# Designing a minibinder for a ShlB/FhaC/HecB family protein

The surface the binder covers is the exposed edge of the target's C-terminal strand, with hydrophobic and polar side chains alongside. The target is a ShlB/FhaC/HecB family hemolysin secretion/activation protein from Phascolarctobacterium succinatutens. The 71-residue binder pairs its third strand with that edge and rests a helix beside it.

Target sequence: HKTRHSYIDGTEIEVQRQKTTAMQVGVNHRQYLGASVIDASLKWQKGLPWYADAGPTDGMTDEAITQYNMYLLSANYTAPVPFGNGYDAQYNVSVRGQKADQRIYGSEFFSIGGWYSVRGFDGEQTLSAEDGIVVRNELRFPIDDLPHQLYLALDYGKVSGPSTEYLLGTELVGSAIGMRGKVGDFSYDVFIGYPVKKPEGFKTASRTYGLMLTAQI

Starting binder: MKAKAYRITDADPANKEKVQKVYAFFESIMEVFLETVDDVYVEFREPPYEEGGDNRVRITLEIQWSDDPDD

Here is the predicted structure of the unmutated complex.
Amino acid sequence: HKTRHSYIDGTEIEVQRQKTTAMQVGVNHRQYLGASVIDASLKWQKGLPWYADAGPTDGMTDEAITQYNMYLLSANYTAPVPFGNGYDAQYNVSVRGQKADQRIYGSEFFSIGGWYSVRGFDGEQTLSAEDGIVVRNELRFPIDDLPHQLYLALDYGKVSGPSTEYLLGTELVGSAIGMRGKVGDFSYDVFIGYPVKKPEGFKTASRTYGLMLTAQI
Amino acid sequence: MKAKAYRITDADPANKEKVQKVYAFFESIMEVFLETVDDVYVEFREPPYEEGGDNRVRITLEIQWSDDPDD
């Protein structure tokens, strides 16, 4: 039996962390279009020199890599899907993307594969690089007047940039079916996920499952 | 399993008993998965304490697993 955590004990597995400083400036916009809404964000991120890492680490590119420009896109669109009998499903699509103007540290990479990027992949292997985009689609079916909804998900992700040279591929497509809602003071999300498209040789489970419970006190 | 950051915040002592009940409930769920499912990912999340921030406590349990045959 093995249990997998992001770390077993945070004090035990912190081996090496790059120390970087960055500045972000951005704009946000929300637009209502009848019963639909779109949110969008565009940010510019500038990597800054970090004196604590100015020591020699091969005497090479660390300081040059820390002075980068990165552009971050986030967008979300939600619209009703009327069925004509008074029942409305809901369509949602979210996009997030990243583009860097040079090589960057892996801690700044865009990564795909897993619950928070392309669903349907177990996250044991991911594809990561300087640039990328994730497009997540959901069709949501509220259940009567109850605070519960069934959803179908289809997610696309792609990475690009210099660090893709040795990846097995650059694209993933995944899917999920799930249910989310509230019970008393708890909210929940449960799903079953399936990979749809992946590079040859890319390993992932044929089915993945997720459960999230949140209590707010 | 080693507990990471399972601290009941002192910022709102009136909720301490309720917070403890939530942790106990989430731990019982987690233990069922750890006993019955191989190769499971489990994460608890609690926002770090901040002065002047929201005094509400939000506790999230995330569990992921798969039942695909091993390679």

All structures and binding outcomes here are computed, and none comes from an experiment. Each trial edits the reference, the best design so far, which is initially the starting binder. Edited positions always belong to the binder.

## Y41→H, R45→K, I63→E, Q64→E

What happens when acids enter the pairing strand? I63 pairs with and packs against target L211, Q64 rests on target W115, R45 hydrogen-bonds to target Y116, and Y41 has no steady partner.

Computed binding drops sharply, leaving no reliable pose. A charge beside hydrophobic L211 is a plausible cause, though no edit is isolated.

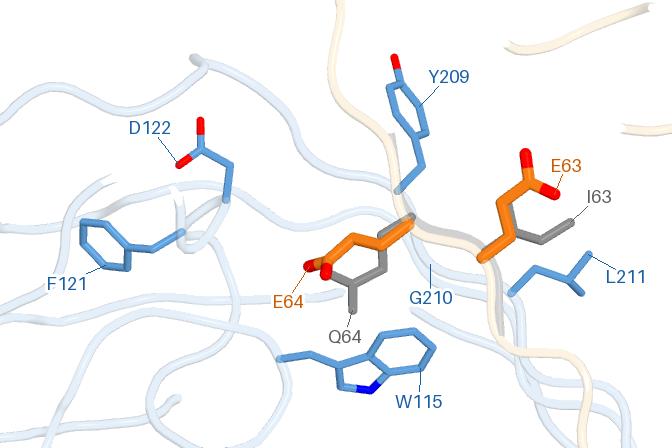
I63→E and Q64→E near target W115 and L211, with old side chains gray, new ones orange and target residues blue. Throughout, dashed lines are the polar contacts of just the one model drawn; the discussion ignores those that don't recur across predictions.

## K2→R, R58→T, D70→S

Does position 58 need a long side chain? R58 lies against target T214 and hydrogen-bonds to target Q216, while K2 and D70 lack steady contacts.

Predicted affinity holds about level, so the reference stays. T58 and R2 only graze the target, and S70 hydrogen-bonds to target D122. R58's contacts may be dispensable, or the new bond may compensate.

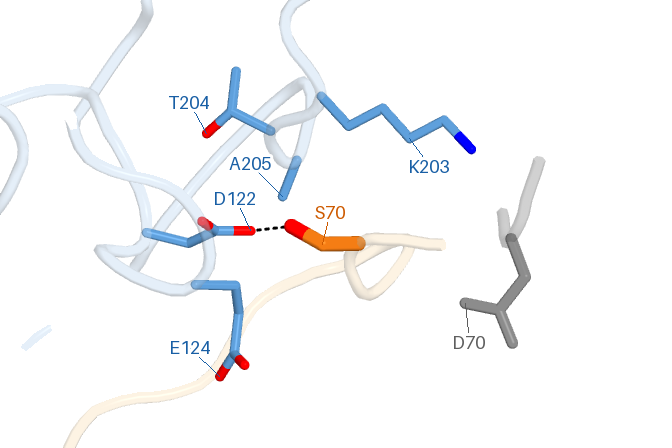
D70→S near target D122 and E124, with the old binder overlaid on the new pose.

## K2→N, K4→Q, F25→Y, L34→M

What does a hydroxyl do on the helix? F25 packs against target F186, L34 brushes target H1, and both lysines lack steady partners.

Computed binding is essentially unchanged, and the edits are dropped. None of the new residues holds a steady contact, suggesting that F25's packing is not essential.

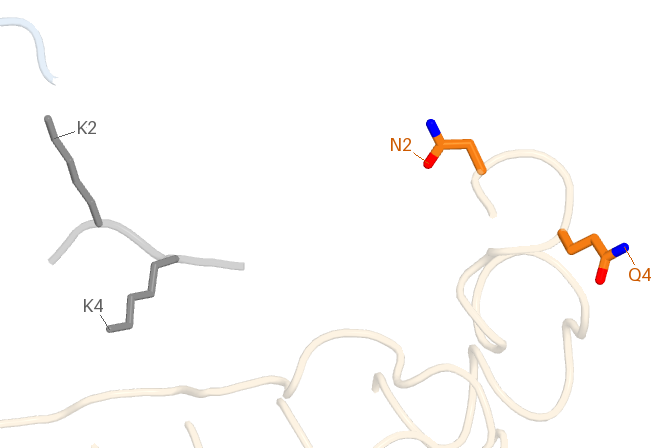
K4→Q and K2→N, with the old binder overlaid on the new pose and no target residue close enough to draw.

## K2→T, R58→V, I63→F, D67→F

How do aromatic rings fare along the strand? I63 meets target L211, and D67 forms a salt bridge with target R207 and a hydrogen bond with target Y209. R58 touches target T214 and Q216, and K2 nothing steadily.

The variant badly underperforms in silico and has no dependable pose. Either ring could crowd the strand pairing, but their effects cannot be separated.

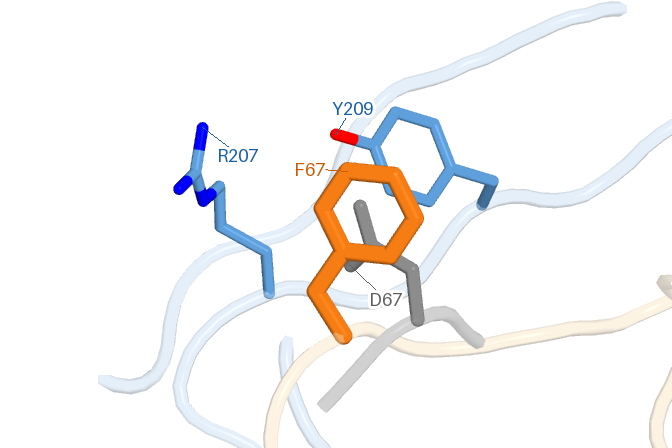
D67→F beside target R207 and Y209.

## F26→D, R58→L, D68→E

Can the helix carry a charge toward the target? F26 packs against target F186 and L213, R58 contacts target T214 and Q216, and D68 hydrogen-bonds to target S206.

Predicted affinity falls steeply, and the placement becomes uncertain. The likeliest explanation is the cost of burying aspartate against a hydrophobic patch.

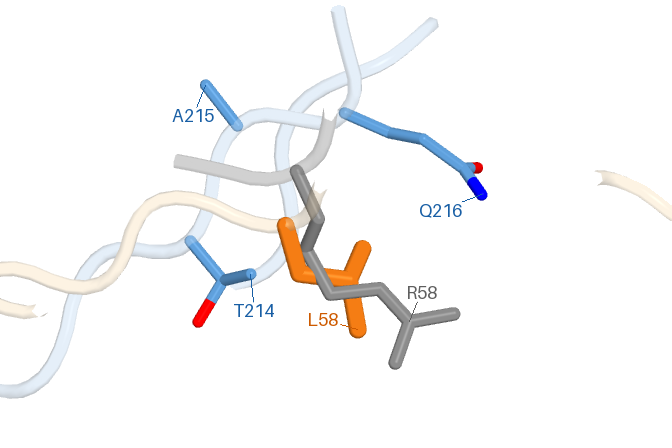
R58→L beside target T214, A215 and Q216.

## A14→E, N15→M, F26→L, D71→N

What about aliphatic side chains on the helix? F26 sits on target F186 and L213, N15 grazes target I217, D71 grazes target K203, and A14 has no steady contact.

Computed binding goes up, and this design becomes the reference. L26 keeps both partners, M15 packs against I217, and binder I29 now reaches L213. E14 and N71 add no contacts. Broader hydrophobic coverage probably helps, though the credit belongs to the set.

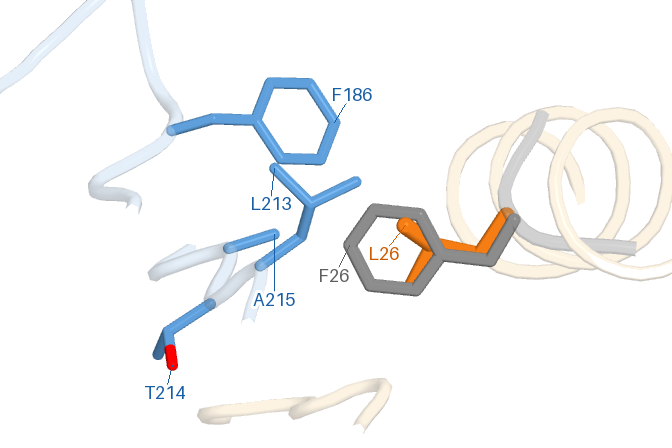
F26→L beside target F186 and L213.

## K2→R, P47→V, D67→L

What comes of trading a charge for leucine? D67 pairs with the backbone of target R207, forms a salt bridge with its side chain and hydrogen-bonds to target Y209. K2 and P47 have no steady partners.

Predicted affinity increases, and all three edits carry forward into the new reference. L67 gives up the polar side-chain bonds but still packs against R207 and Y209, and its backbone pairing extends to target S206. R2 forms a salt bridge with target E124, while V47 stays clear. Leucine favors strand conformations more than aspartate does, which may explain the longer pairing.

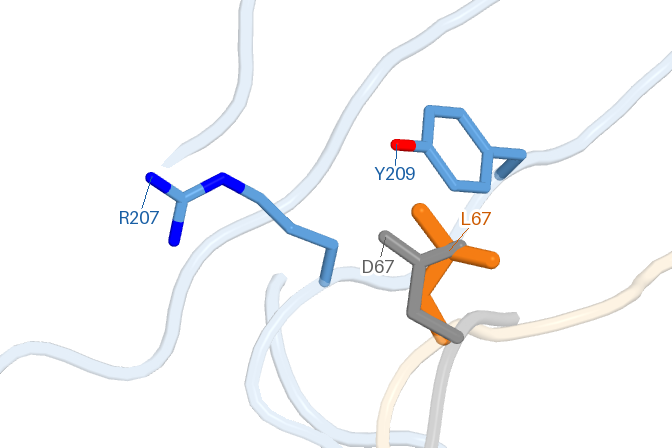
D67→L beside target R207 and Y209, with the old binder overlaid on the new pose.

## V19→A, N55→D, S66→T

Do small changes around the interface register? V19 brushes target I217, S66 rests on target T208, and N55 has no steady contact.

Computed binding hardly moves, and the reference stands. T66 touches target A205, and binder I59 packs against I217 in place of V22 and V57. R2 loses its salt bridge, which suggests that this bond is not essential.

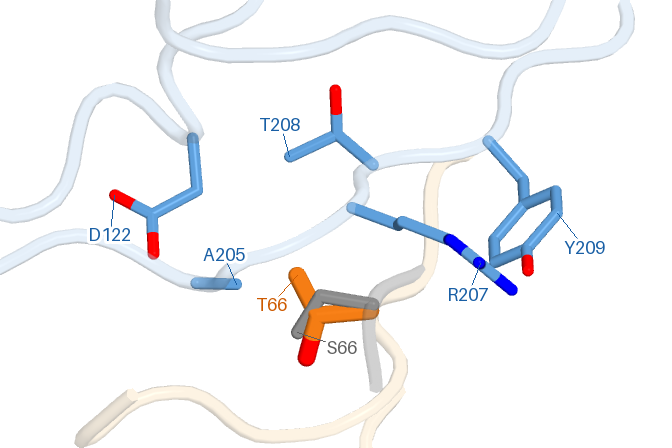
S66→T near target A205 and T208.

## R7→Y, L26→M, V57→S, L61→A

Can the pairing strand use smaller side chains? V57 pairs with and packs against target I217, and L61 pairs with target L213. L26 covers target F186 and L213, while R7 has no steady partner.

These edits are expected to reduce affinity greatly. The backbone bonds at 57 and 61 survive, and M26 even reaches target T214 and A215, but position 57 stops packing and the helix loses some contacts. The smaller side chains may leave the strand and helix poorly supported.

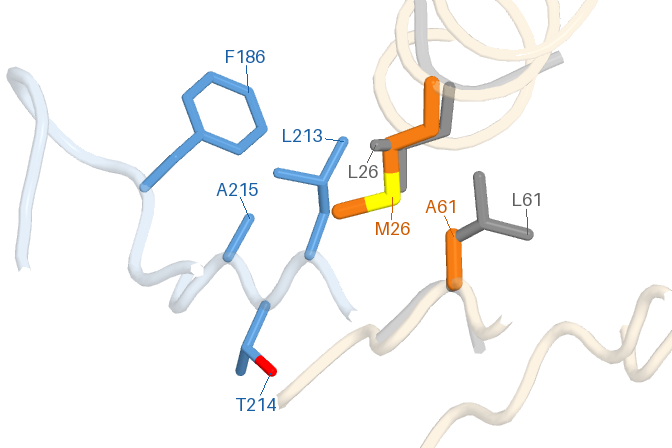
L26→M and L61→A near target F186 and L213.

## L34→A, V57→A, S66→T

How does alanine serve in place of larger hydrophobic residues? V57 lies against target I217, S66 against target T208, and L34 makes no steady contact.

Computed binding goes down a long way. A57 keeps its backbone bond but not its packing, T66 adds target A205, and binder L67 loses its pairing with target R207. S66→T and the loss of V57's packing both appeared earlier in a neutral trial, so the alanines may instead weaken the binder's own fold.

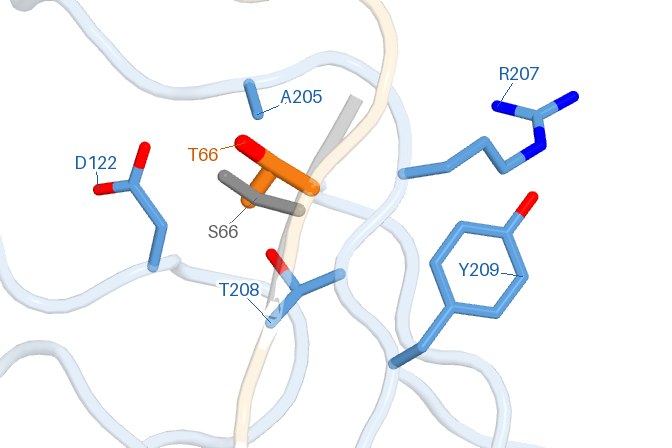
S66→T among target A205, R207, T208 and Y209.

## K4→R, Y6→M, Y49→K

Do the binder's other strands matter? Y49 packs against target Q216, whereas K4 and Y6 have no steady partners.

Predicted affinity decreases markedly. None of the new residues holds a contact, although binder V47 and R58 take up Q216. These shifts do not explain so large a loss; removing the tyrosines might disturb the binder's sheet.

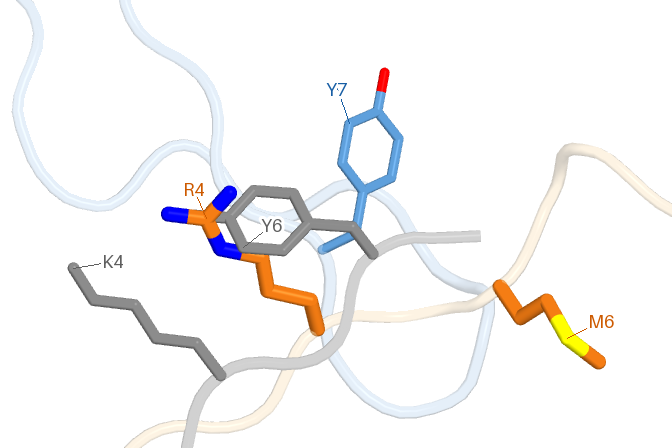
Y6→M and K4→R near target Y7, with the old binder overlaid on the new pose.

## F33→Y, L61→V, P69→D

Are near neighbors interchangeable at the interface? F33 packs against target L211, L61 pairs with target L213, and P69 grazes target A205.

The design underperforms by a wide margin in silico, without a trustworthy pose. A hydroxyl beside L211 or a gap left by the shorter valine could be responsible.

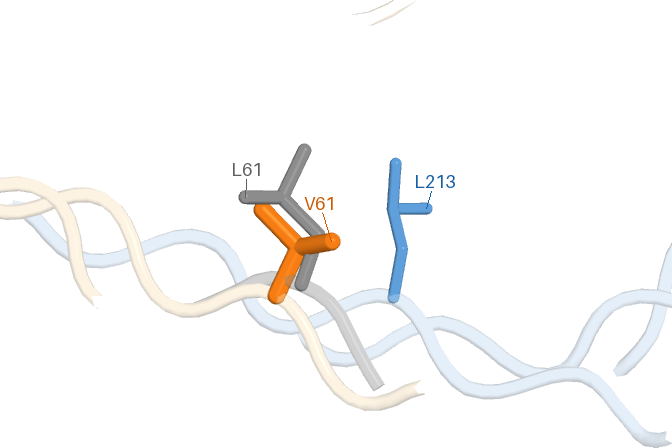
L61→V beside target L213.

## T60→Y, Q64→Y, W65→Q, S66→E

What if the strand's aromatic residues are rearranged? T60 touches target M212 and hydrogen-bonds to target T214, Q64 meets target W115, and S66 meets target T208. W65 pairs with target Y209 and covers it and G210.

Computed binding falls heavily, and no convincing pose emerges. Glycine leaves space that tryptophan can fill, so losing that ring is one plausible cause.

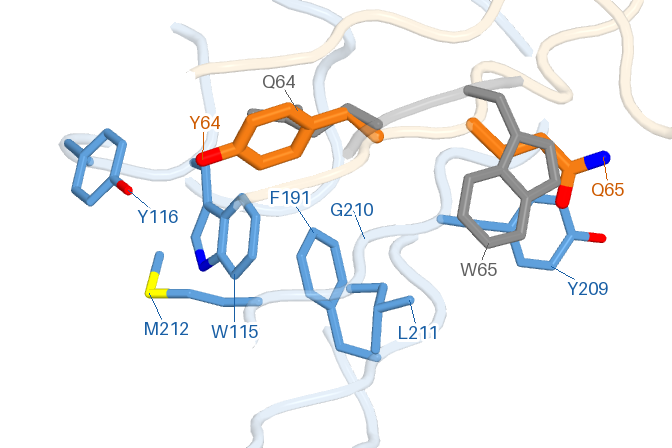
W65→Q and Q64→Y near target W115, Y209 and G210, with the variant overlaid on the earlier design's pose.

## V57→W, L61→M, I63→Q

Can the pairing residues change size and polarity? V57, L61 and I63 bond to the backbones of target I217, L213 and L211, respectively, with V57 and I63 also packing against their partners.

A large drop in predicted affinity follows, with the pose unresolved. Every trial that changes any of these positions scores far below its reference, hinting at a need for a close hydrophobic fit, though none tests an edit alone.

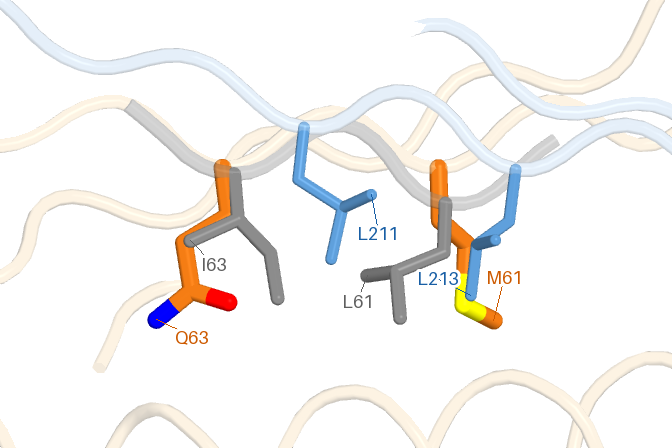
I63→Q and L61→M beside target L211 and L213.

## A5→V, R45→M, R56→N, E62→D

Does the reach of a polar side chain matter? E62 hydrogen-bonds to target Y116 and packs against it, W115 and M212. R56 rests on target I217, R45 brushes Y116 and M212, and A5 has no steady partner.

Computed binding goes down substantially. D62 keeps the hydrogen bond but misses W115, while N56 and M45 only skim the target. The pose shifts, costing binder I63 its packing and L67 its pairing with target R207. Shorter side chains may hold the strand less firmly.

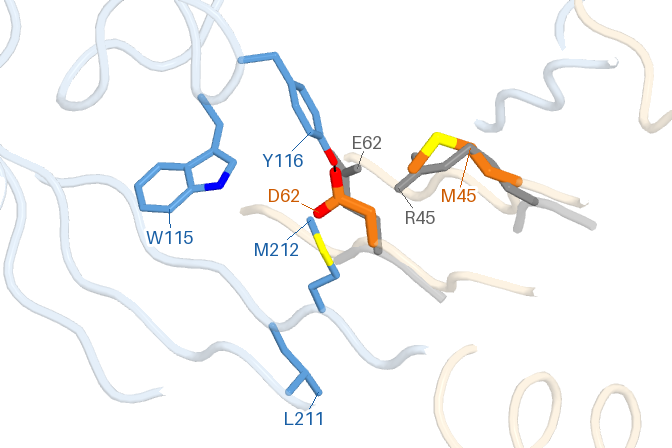
E62→D and R45→M near target W115, Y116 and M212.

## What this target wants

The best design outperforms the start in silico and has a confidently modelled interface. It carries K2→R, A14→E, N15→M, F26→L, P47→V, D67→L and D71→N.

Its sequence: MRAKAYRITDADPEMKEKVQKVYAFLESIMEVFLETVDDVYVEFREVPYEEGGDNRVRITLEIQWSLDPDN

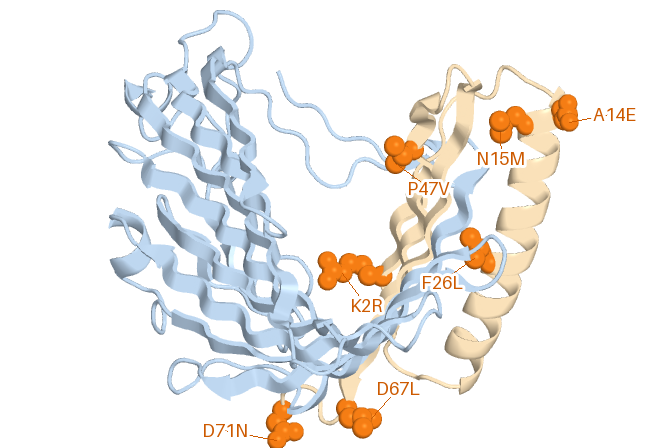
The whole complex, with the target pale blue, the binder pale orange and side chains that differ from the start as orange spheres.

The predictions favor continuous backbone pairing from binder V57 to L67, along target I217 to S206. They favor aliphatic side chains at binder 57, 61, 63 and 67, and tryptophan at 65 over target Y209 and G210. Between these, binder T60 and E62 supply hydrogen bonds to target T214 and Y116.

On the helix, they favor hydrophobic M15, V22, L26, I29 and F33 covering target F186, L211, L213 and I217. Binder positions 2, 25 and 58 appear more forgiving.

The changes to avoid, with the caveat that all were tried in groups, are charges facing the hydrophobic patch, resized or polar side chains at 57, 61 and 63, and loss of W65 or the tyrosines at 6 and 49.